# Single-residue variants of a minibinder against a cytidyltransferase-like domain-containing protein

Target sequence: MMRKIIVTSGYFNPLHMGHIELMERAKKLGDILVVIVNNDEQVRVKGSISFMSEQERMRIIKGLKYPDEVILSVDKDSSVARSLELVCKMYPGKIFFAKGGDRNISNIPESEKIVCEKFGIEVINNVGEKIQSSSWLLKKIKEMKES

Starting binder, 65 residues: DFDDIDFDFDEDFDDEELVRIYTYLYMKYVYKYYRNGKSPKLARKVKKYGKKAKKYAKKVKAKKQ

Predicted complex (target, then binder):
């Protein structure tokens, strides 16, 4: 019987409870949760600043309850397409790409769509839909800074 | 277990990607080697991936000169 491998990704800059809830829900959908951590170059491409280095962010994610495997992204752009290809080659099984509630097939990068089609990766939308989105939580944190 | 897989990504990724991949694999297996028992299987993976990481790091450095 083929293992179900759930893949999710994120910057985790910083990690917050929405990320943990997404990982919890993703883990329950399969046998192994693989988490791709966006690298420091991707943080800069996004127009942000790494408050914690990619290695520190990797170590933090490895310490969480739900991830079974943690990989540093090999991508240079704002996608994880090359990292998804790497996951498929490293982890035998049926691969599912779990997206948060504000993401779906129509709004992911074209390169990610192409890789998912090429390797038979099924995209699971709305993981964590019942919980406030990551964007809302980050917004709330920013609002606290102004109090 | 995934530790039974002998990875070779040389034909699938570019040199900069391979530095990241093989450095990751090297570090992963160094950790496993010291934490989970010092088996010959894990030692071979440490040696293989360390050699590959060094090879591609040299290639990337040479291209930047």
């Amino acid at each position: 019987m083929m293992r179900k491998i759930i893949v999710t990704s994120g910057y985790f800059n910083p990690l917050h409870m929405g990320h943990i809830e997404l990982m919890e829900r993703a883990k329950k959908l399969g046998d192994i949760l693989v988490v791709i951590v966006n690298n420091d170059e991707q943080v800069r491409v996004k127009g942000s600043i790494s408050f914690m280095s990619e290695q520190e962010r990797m170590r933090i994610i490895k310490g969480l309850k739900y991830p079974d495997e943690v990989i540093l992204s090999v991508d240079k752009d704002s996608s994880v397409a090359r990292s998804l290809e790497l996951v498929c080659k490293m982890y035998p099984g049926k691969i599912f790409f779990a997206k948060g509630g504000d993401r779906n097939i129509s709004n992911i990068p074209e390169s990610e769509k192409i890789v998912c089609e090429k390797f038979g990766i099924e995209v699971i939308n709305n993981v964590g839909e019942k919980i406030q989105s990551s964007s809302w939580l980050l917004k709330k944190i920013k609002e606290m800074k102004e109090s | 277990d995934f530790d039974d897989i002998d990875f070779d990504f040389d034909e699938d990724f570019d040199d900069e990607e391979l530095v990241r991949i093989y450095t990751y694999l090297y570090m992963k297996y160094v950790y496993k080697y010291y934490r989970n028992g010092k088996s010959p299987k894990l030692a071979r993976k440490v040696k293989k991936y360390g050699k590959k990481a060094k090879k591609y790091a040299k290639k990337v450095k040479a291209k930047k000169q």

The site on this cytidyltransferase-like domain-containing protein centres on a strand and loop running from Glu69 to Lys76 and a helix bearing Arg82, Leu86, Lys89 and Met90. The binder meets this mix of charged and hydrophobic side chains with its N-terminal loop and first helix.

All structures here are predicted, and each effect comes from comparing modelled interfaces, not from measurement. Each variant makes one change to the parent sequence, the leading design at that point.

## F2Y

Binder Phe2, in the loop, rests against target Ile32, Tyr91 and Pro92. With tyrosine here, predicted affinity is about level, and the parent sequence stays. The new ring touches the same residues, so its hydroxyl appears to add little.

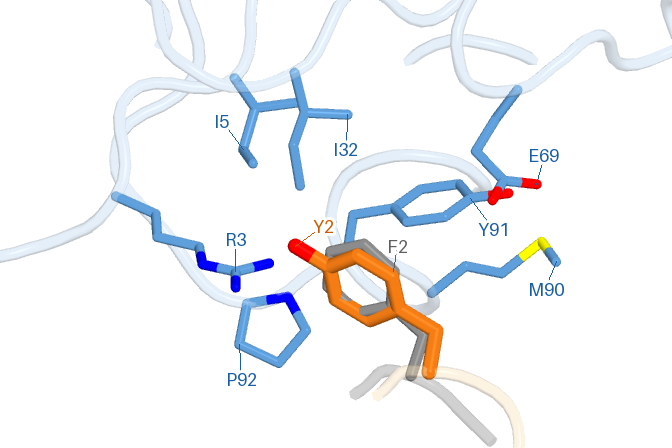
F2Y near target Ile32, Tyr91 and Pro92, with the old side chain in gray, the new one in orange and target residues in blue. In every panel, a dashed line is a polar contact in that particular model; only those that persist from model to model count as bonds in the text.

## I21M

Methionine replaces Ile21 of the binder helix, which contacts target Val74 and Leu86. The variant is far less likely to bind, by the model, and is dropped. It cannot be placed reliably on the target, so there are no new contacts to read. Possibly this hydrophobic spot suits a compact, branched side chain better than a long, flexible one.

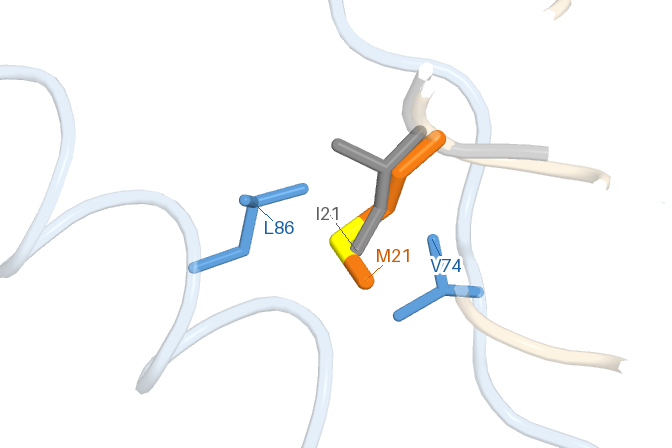
I21M beside target Val74 and Leu86.

## Y31E

Binder Tyr31, further along the helix, has no consistent partner on the target. Changing it to glutamate is predicted to improve binding, and Y31E enters the parent sequence. Glu31 also lacks a stable contact in this model, so direct interactions do not explain the gain. A longer-range effect of the added negative charge is one possibility.

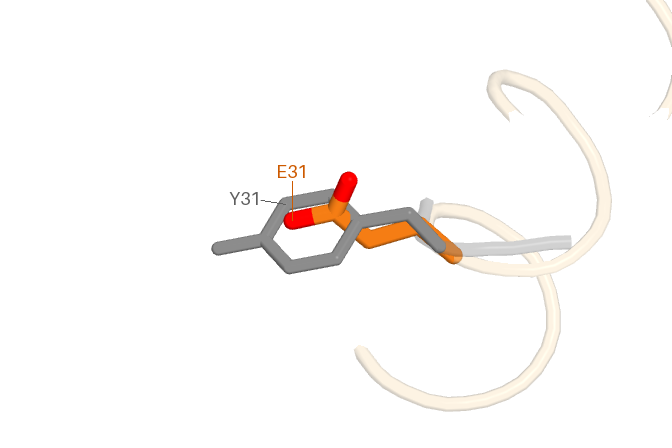
Y31E, with no target residue near enough to be drawn.

## F13Y

This change adds a hydroxyl to binder Phe13, a loop residue lying against target Arg82, Glu85 and Leu86. The prediction is roughly a tie, and phenylalanine stays.

Tyr13 keeps only the Arg82 contact, and binder Ile21 loses target Val74. Meanwhile, binder Phe2 and Leu25 pick up target Met90, and binder Tyr24 forms a hydrogen bond to target Tyr91. The gains and losses may cancel.

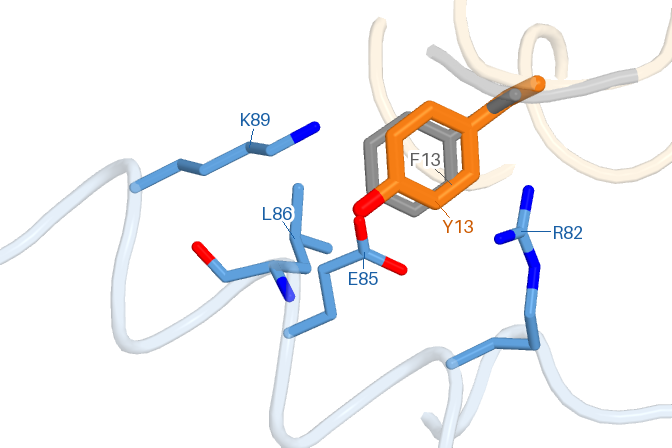
F13Y with target Arg82, Glu85, Leu86 and Lys89.

## R20S

Arg20 of the binder helix lies along target Asn39 and Val74 and forms a salt bridge with Glu54. Predicted affinity falls when it becomes serine, so the change is discarded.

Ser20 only grazes Val74. Binder Asp14 also loses its salt bridge to target Lys76, and binder Ile21 its contact with Val74. Removing a long, positive side chain seems to loosen the surrounding interface.

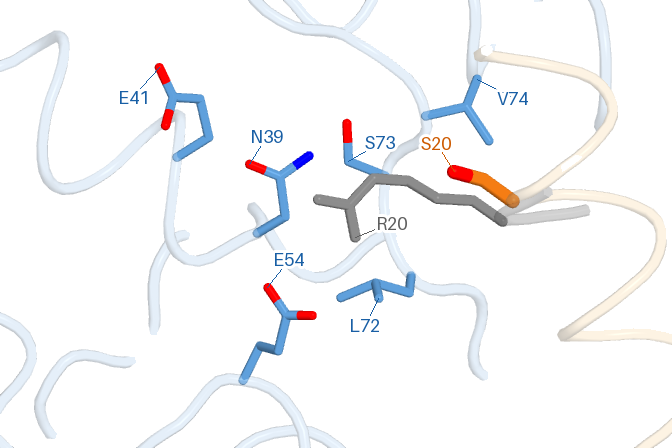
R20S among target Asn39, Glu41, Glu54 and Val74.

## R20N

Asparagine now replaces the same binder arginine, the partner of target Asn39, Glu54 and Val74. This variant comes out behind the parent sequence in the prediction and is set aside. Asn20 makes only marginal contact with Val74, suggesting that polarity alone cannot stand in for length and charge.

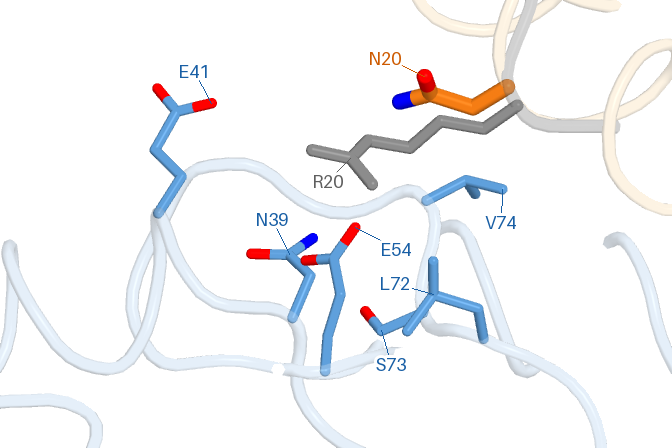
R20N among target Asn39, Glu41, Glu54 and Val74.

## Y24F

In the parent sequence, Tyr24 of the binder helix sits against target Ile71 and Met90. With its hydroxyl removed, the design is more likely to bind, by the model, and Y24F is carried forward with Y31E.

Phe24 keeps both contacts and also lies against target Val70. A plain ring probably suits this hydrophobic patch because it avoids the cost of taking a hydroxyl out of water.

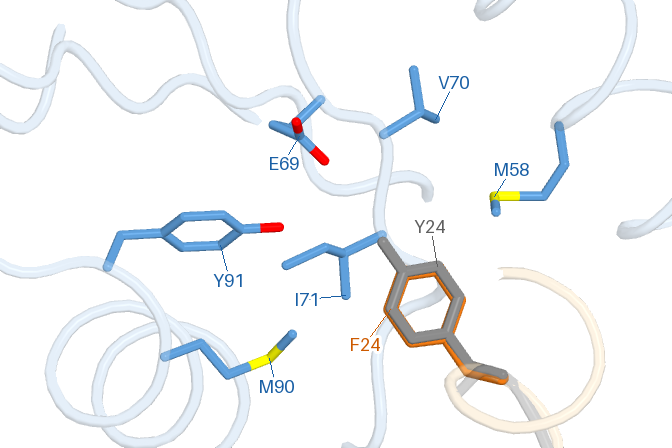
Y24F with target Met58, Val70, Ile71 and Met90.

## E17D

Glu17 of the binder helix forms a salt bridge with target Arg82, and aspartate offers the same charge on a side chain one carbon shorter. Predicted affinity falls sharply, so glutamate stays.

The model settles on no dependable bound arrangement, which leaves the cause uncertain. Aspartate may fail to reach Arg82, and its lower helix propensity may also unsettle the start of the helix.

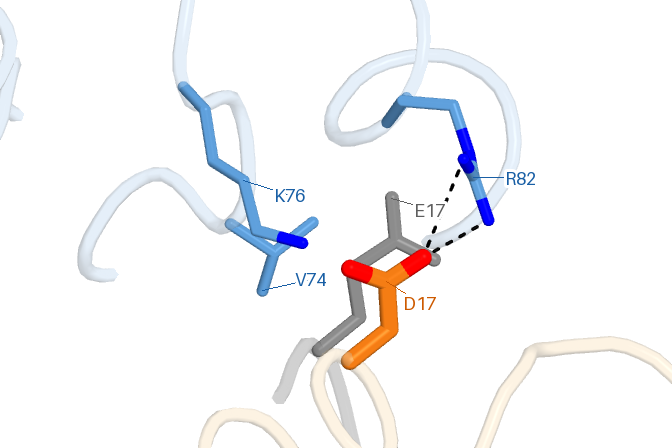
E17D near target Val74, Lys76 and Arg82.

## D12W

Binder Asp12, in the loop, makes a salt bridge with target Lys89 and a backbone hydrogen bond to target Arg82. Tryptophan here is predicted to impair binding and is not kept.

Trp12 retains the hydrogen bond and leans on Lys89 but cannot pair with its charge, a likely source of the loss. Other loop contacts shift too: binder Phe7 trades target Met90 for Lys89, and binder Ile5 leaves target Pro92.

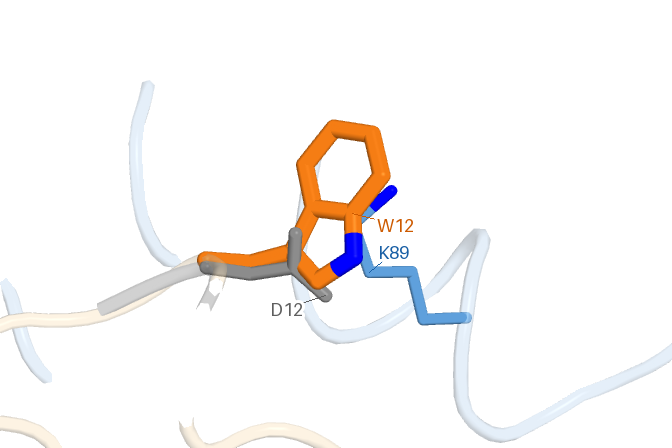
D12W beside target Lys89.

## D12A

This variant puts alanine in place of binder Asp12, the partner of target Arg82 and Lys89. By the model it is less likely to bind, and the parent sequence stands.

Ala12 keeps the backbone hydrogen bond and touches Lys89, again without a salt bridge. Since a large and a small neutral residue both lose ground, the missing charge is a better explanation than size.

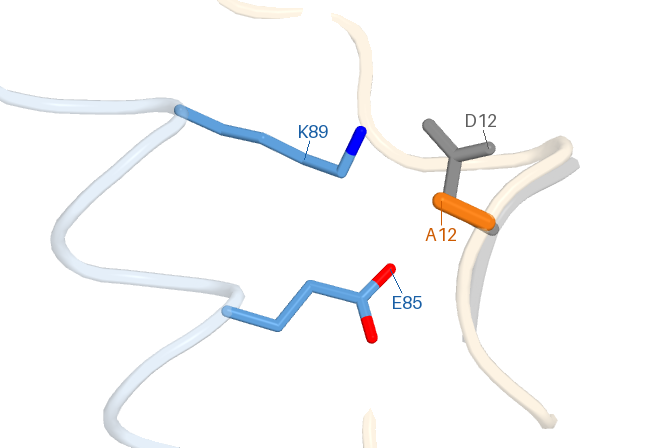
D12A beside target Glu85 and Lys89.

## R20K

Lysine takes the place of binder Arg20, which contacts target Asn39 and Val74 and pairs with Glu54. Predicted affinity hardly moves, and arginine is retained.

Lys20 holds on to Val74 but loses both Asn39 and the salt bridge. Taken with serine and asparagine, this suggests that a long, positive side chain matters more than the particular pairing with Glu54.

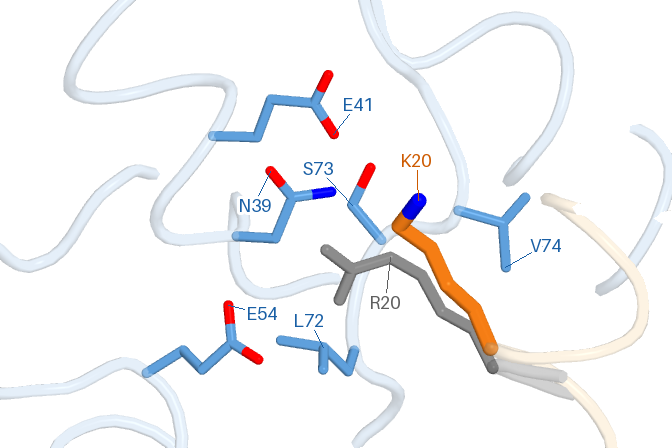
R20K among target Asn39, Glu41, Glu54 and Val74.

## F2L

Binder Phe2, whose ring meets target Ile32, Tyr91 and Pro92, becomes leucine. The variant comes out about even in the prediction and is not adopted. Leu2 reaches only Tyr91, and binder Ile5 loses target Pro92, so these contacts at the tip of the loop seem to contribute little.

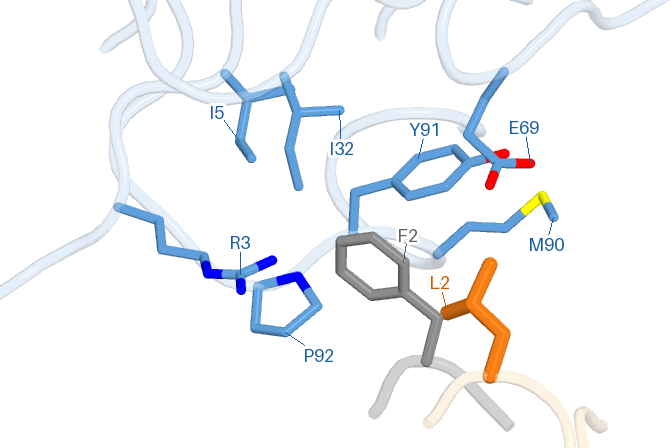
F2L near target Ile32, Tyr91 and Pro92.

## F7Y

Phe7 of the binder loop rests on target Met90. With tyrosine in its place, predicted affinity rises, and F7Y joins Y24F and Y31E in the parent sequence.

Tyr7 keeps the contact and adds a hydrogen bond to the backbone of Met90. That bond probably accounts for the gain, since backbone groups at the end of a helix are often free to take a partner.

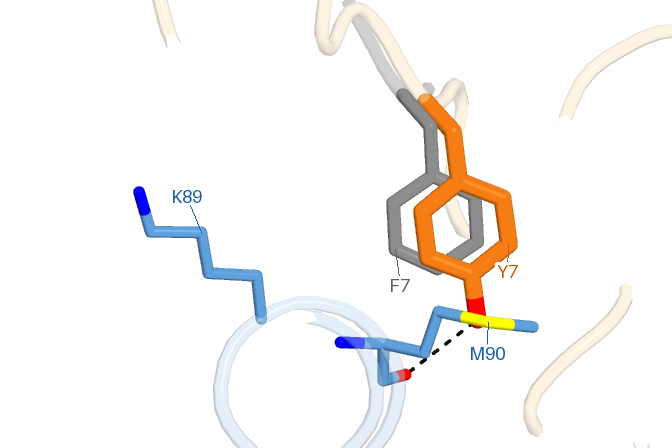
F7Y beside target Lys89 and Met90.

## Y7I

Isoleucine replaces binder Tyr7, which lies against target Met90 and bonds to its backbone. The variant comes out far behind in the prediction, and tyrosine stays.

Ile7 merely brushes target Lys89, and binder Ile21 loses target Val74. Hydrophobicity alone appears insufficient here, as isoleucine lacks the reach that brings either aromatic ring to Met90.

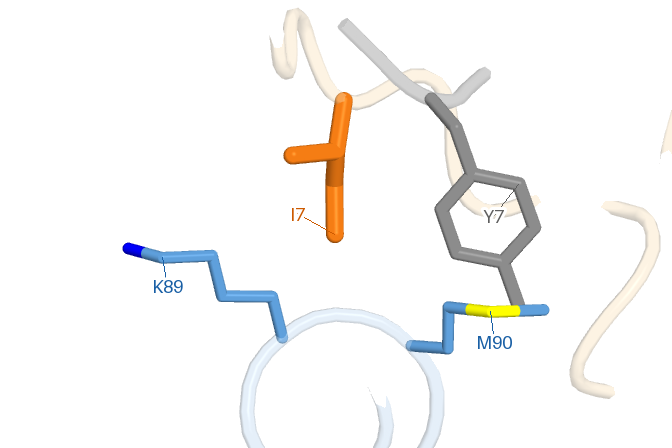
Y7I beside target Lys89 and Met90.

## F24D

Binder Phe24 now nestles against target Met58, Val70 and Ile71. Changing it to aspartate is predicted to impair binding severely, so the parent sequence is unchanged.

Asp24 has only glancing contact with those residues and target Leu72. It likely leaves the hydrophobic patch unfilled while placing a charge in nonpolar surroundings.

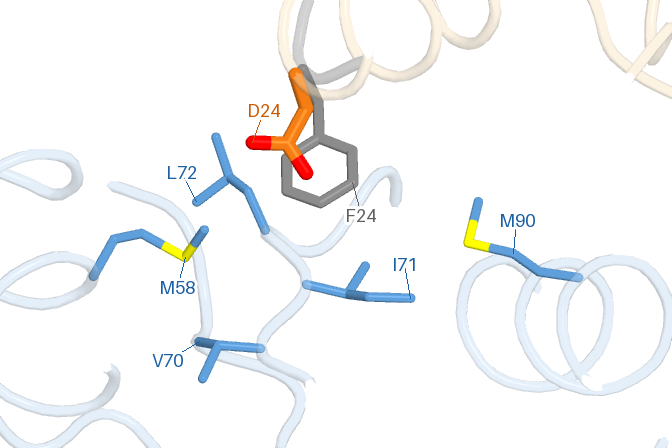
F24D with target Met58, Val70, Ile71 and Leu72.

## E16W

Glu16, early in the binder helix, lies against target Lys76 and forms a salt bridge with it. Tryptophan makes the design less likely to bind, by the model, and is rejected.

Trp16 still touches Lys76, but the charge pair is gone, as is a salt bridge that binder Arg20 makes with target Glu41 in the parent sequence. The larger surface apparently does not compensate.

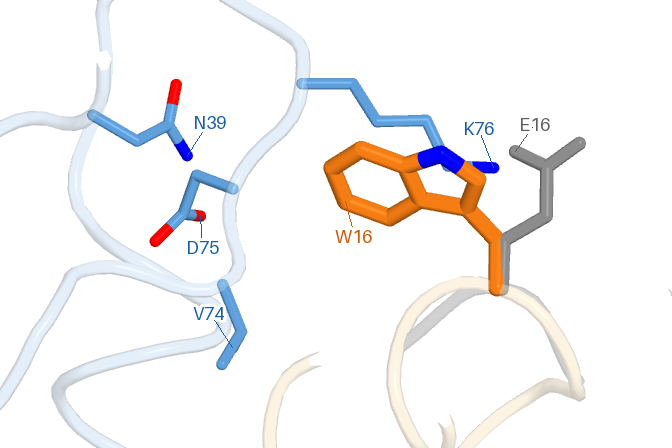
E16W near target Asn39, Val74, Asp75 and Lys76.

## Final design: F7Y/Y24F/Y31E

The best sequence of the series is: DFDDIDYDFDEDFDDEELVRIYTFLYMKYVEKYYRNGKSPKLARKVKKYGKKAKKYAKKVKAKKQ

It comes out far ahead of the starting binder in the prediction, and its interface is modelled with confidence. In this complex, binder Glu31 forms a salt bridge with target Lys62. That may help explain Y31E, although the pairing is not evident when the change is first made.

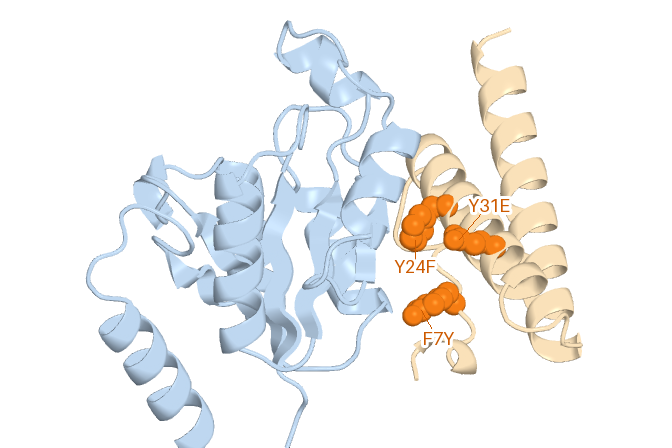
The final complex, with the target in pale blue, the binder in pale orange and the side chains of F7Y/Y24F/Y31E as orange spheres.

## What the target wants from a binder

The predictions favor a hydrophobic centre with well-matched shapes. Binder position 24 does best with phenylalanine against target Met58, Val70 and Ile71, and position 21 with isoleucine against target Val74 and Leu86. Binder position 7 calls for an aromatic ring on target Met90, preferably tyrosine, which can also bond to the backbone.

Around that centre they favor complementary charges: binder Asp12 for target Lys89, binder Glu16 for target Lys76, and binder Glu17 for target Arg82. Either arginine or lysine serves at binder position 20, and glutamate is preferred to tyrosine at 31. Binder position 2 tolerates tyrosine or leucine, and position 13 tolerates tyrosine.

The largest predicted losses come from aspartate at binder position 17 or 24, methionine at 21 and isoleucine at 7, so even conservative swaps deserve caution. The predictions also argue against neutral replacements at 12, tryptophan at 16 and short, uncharged side chains at 20.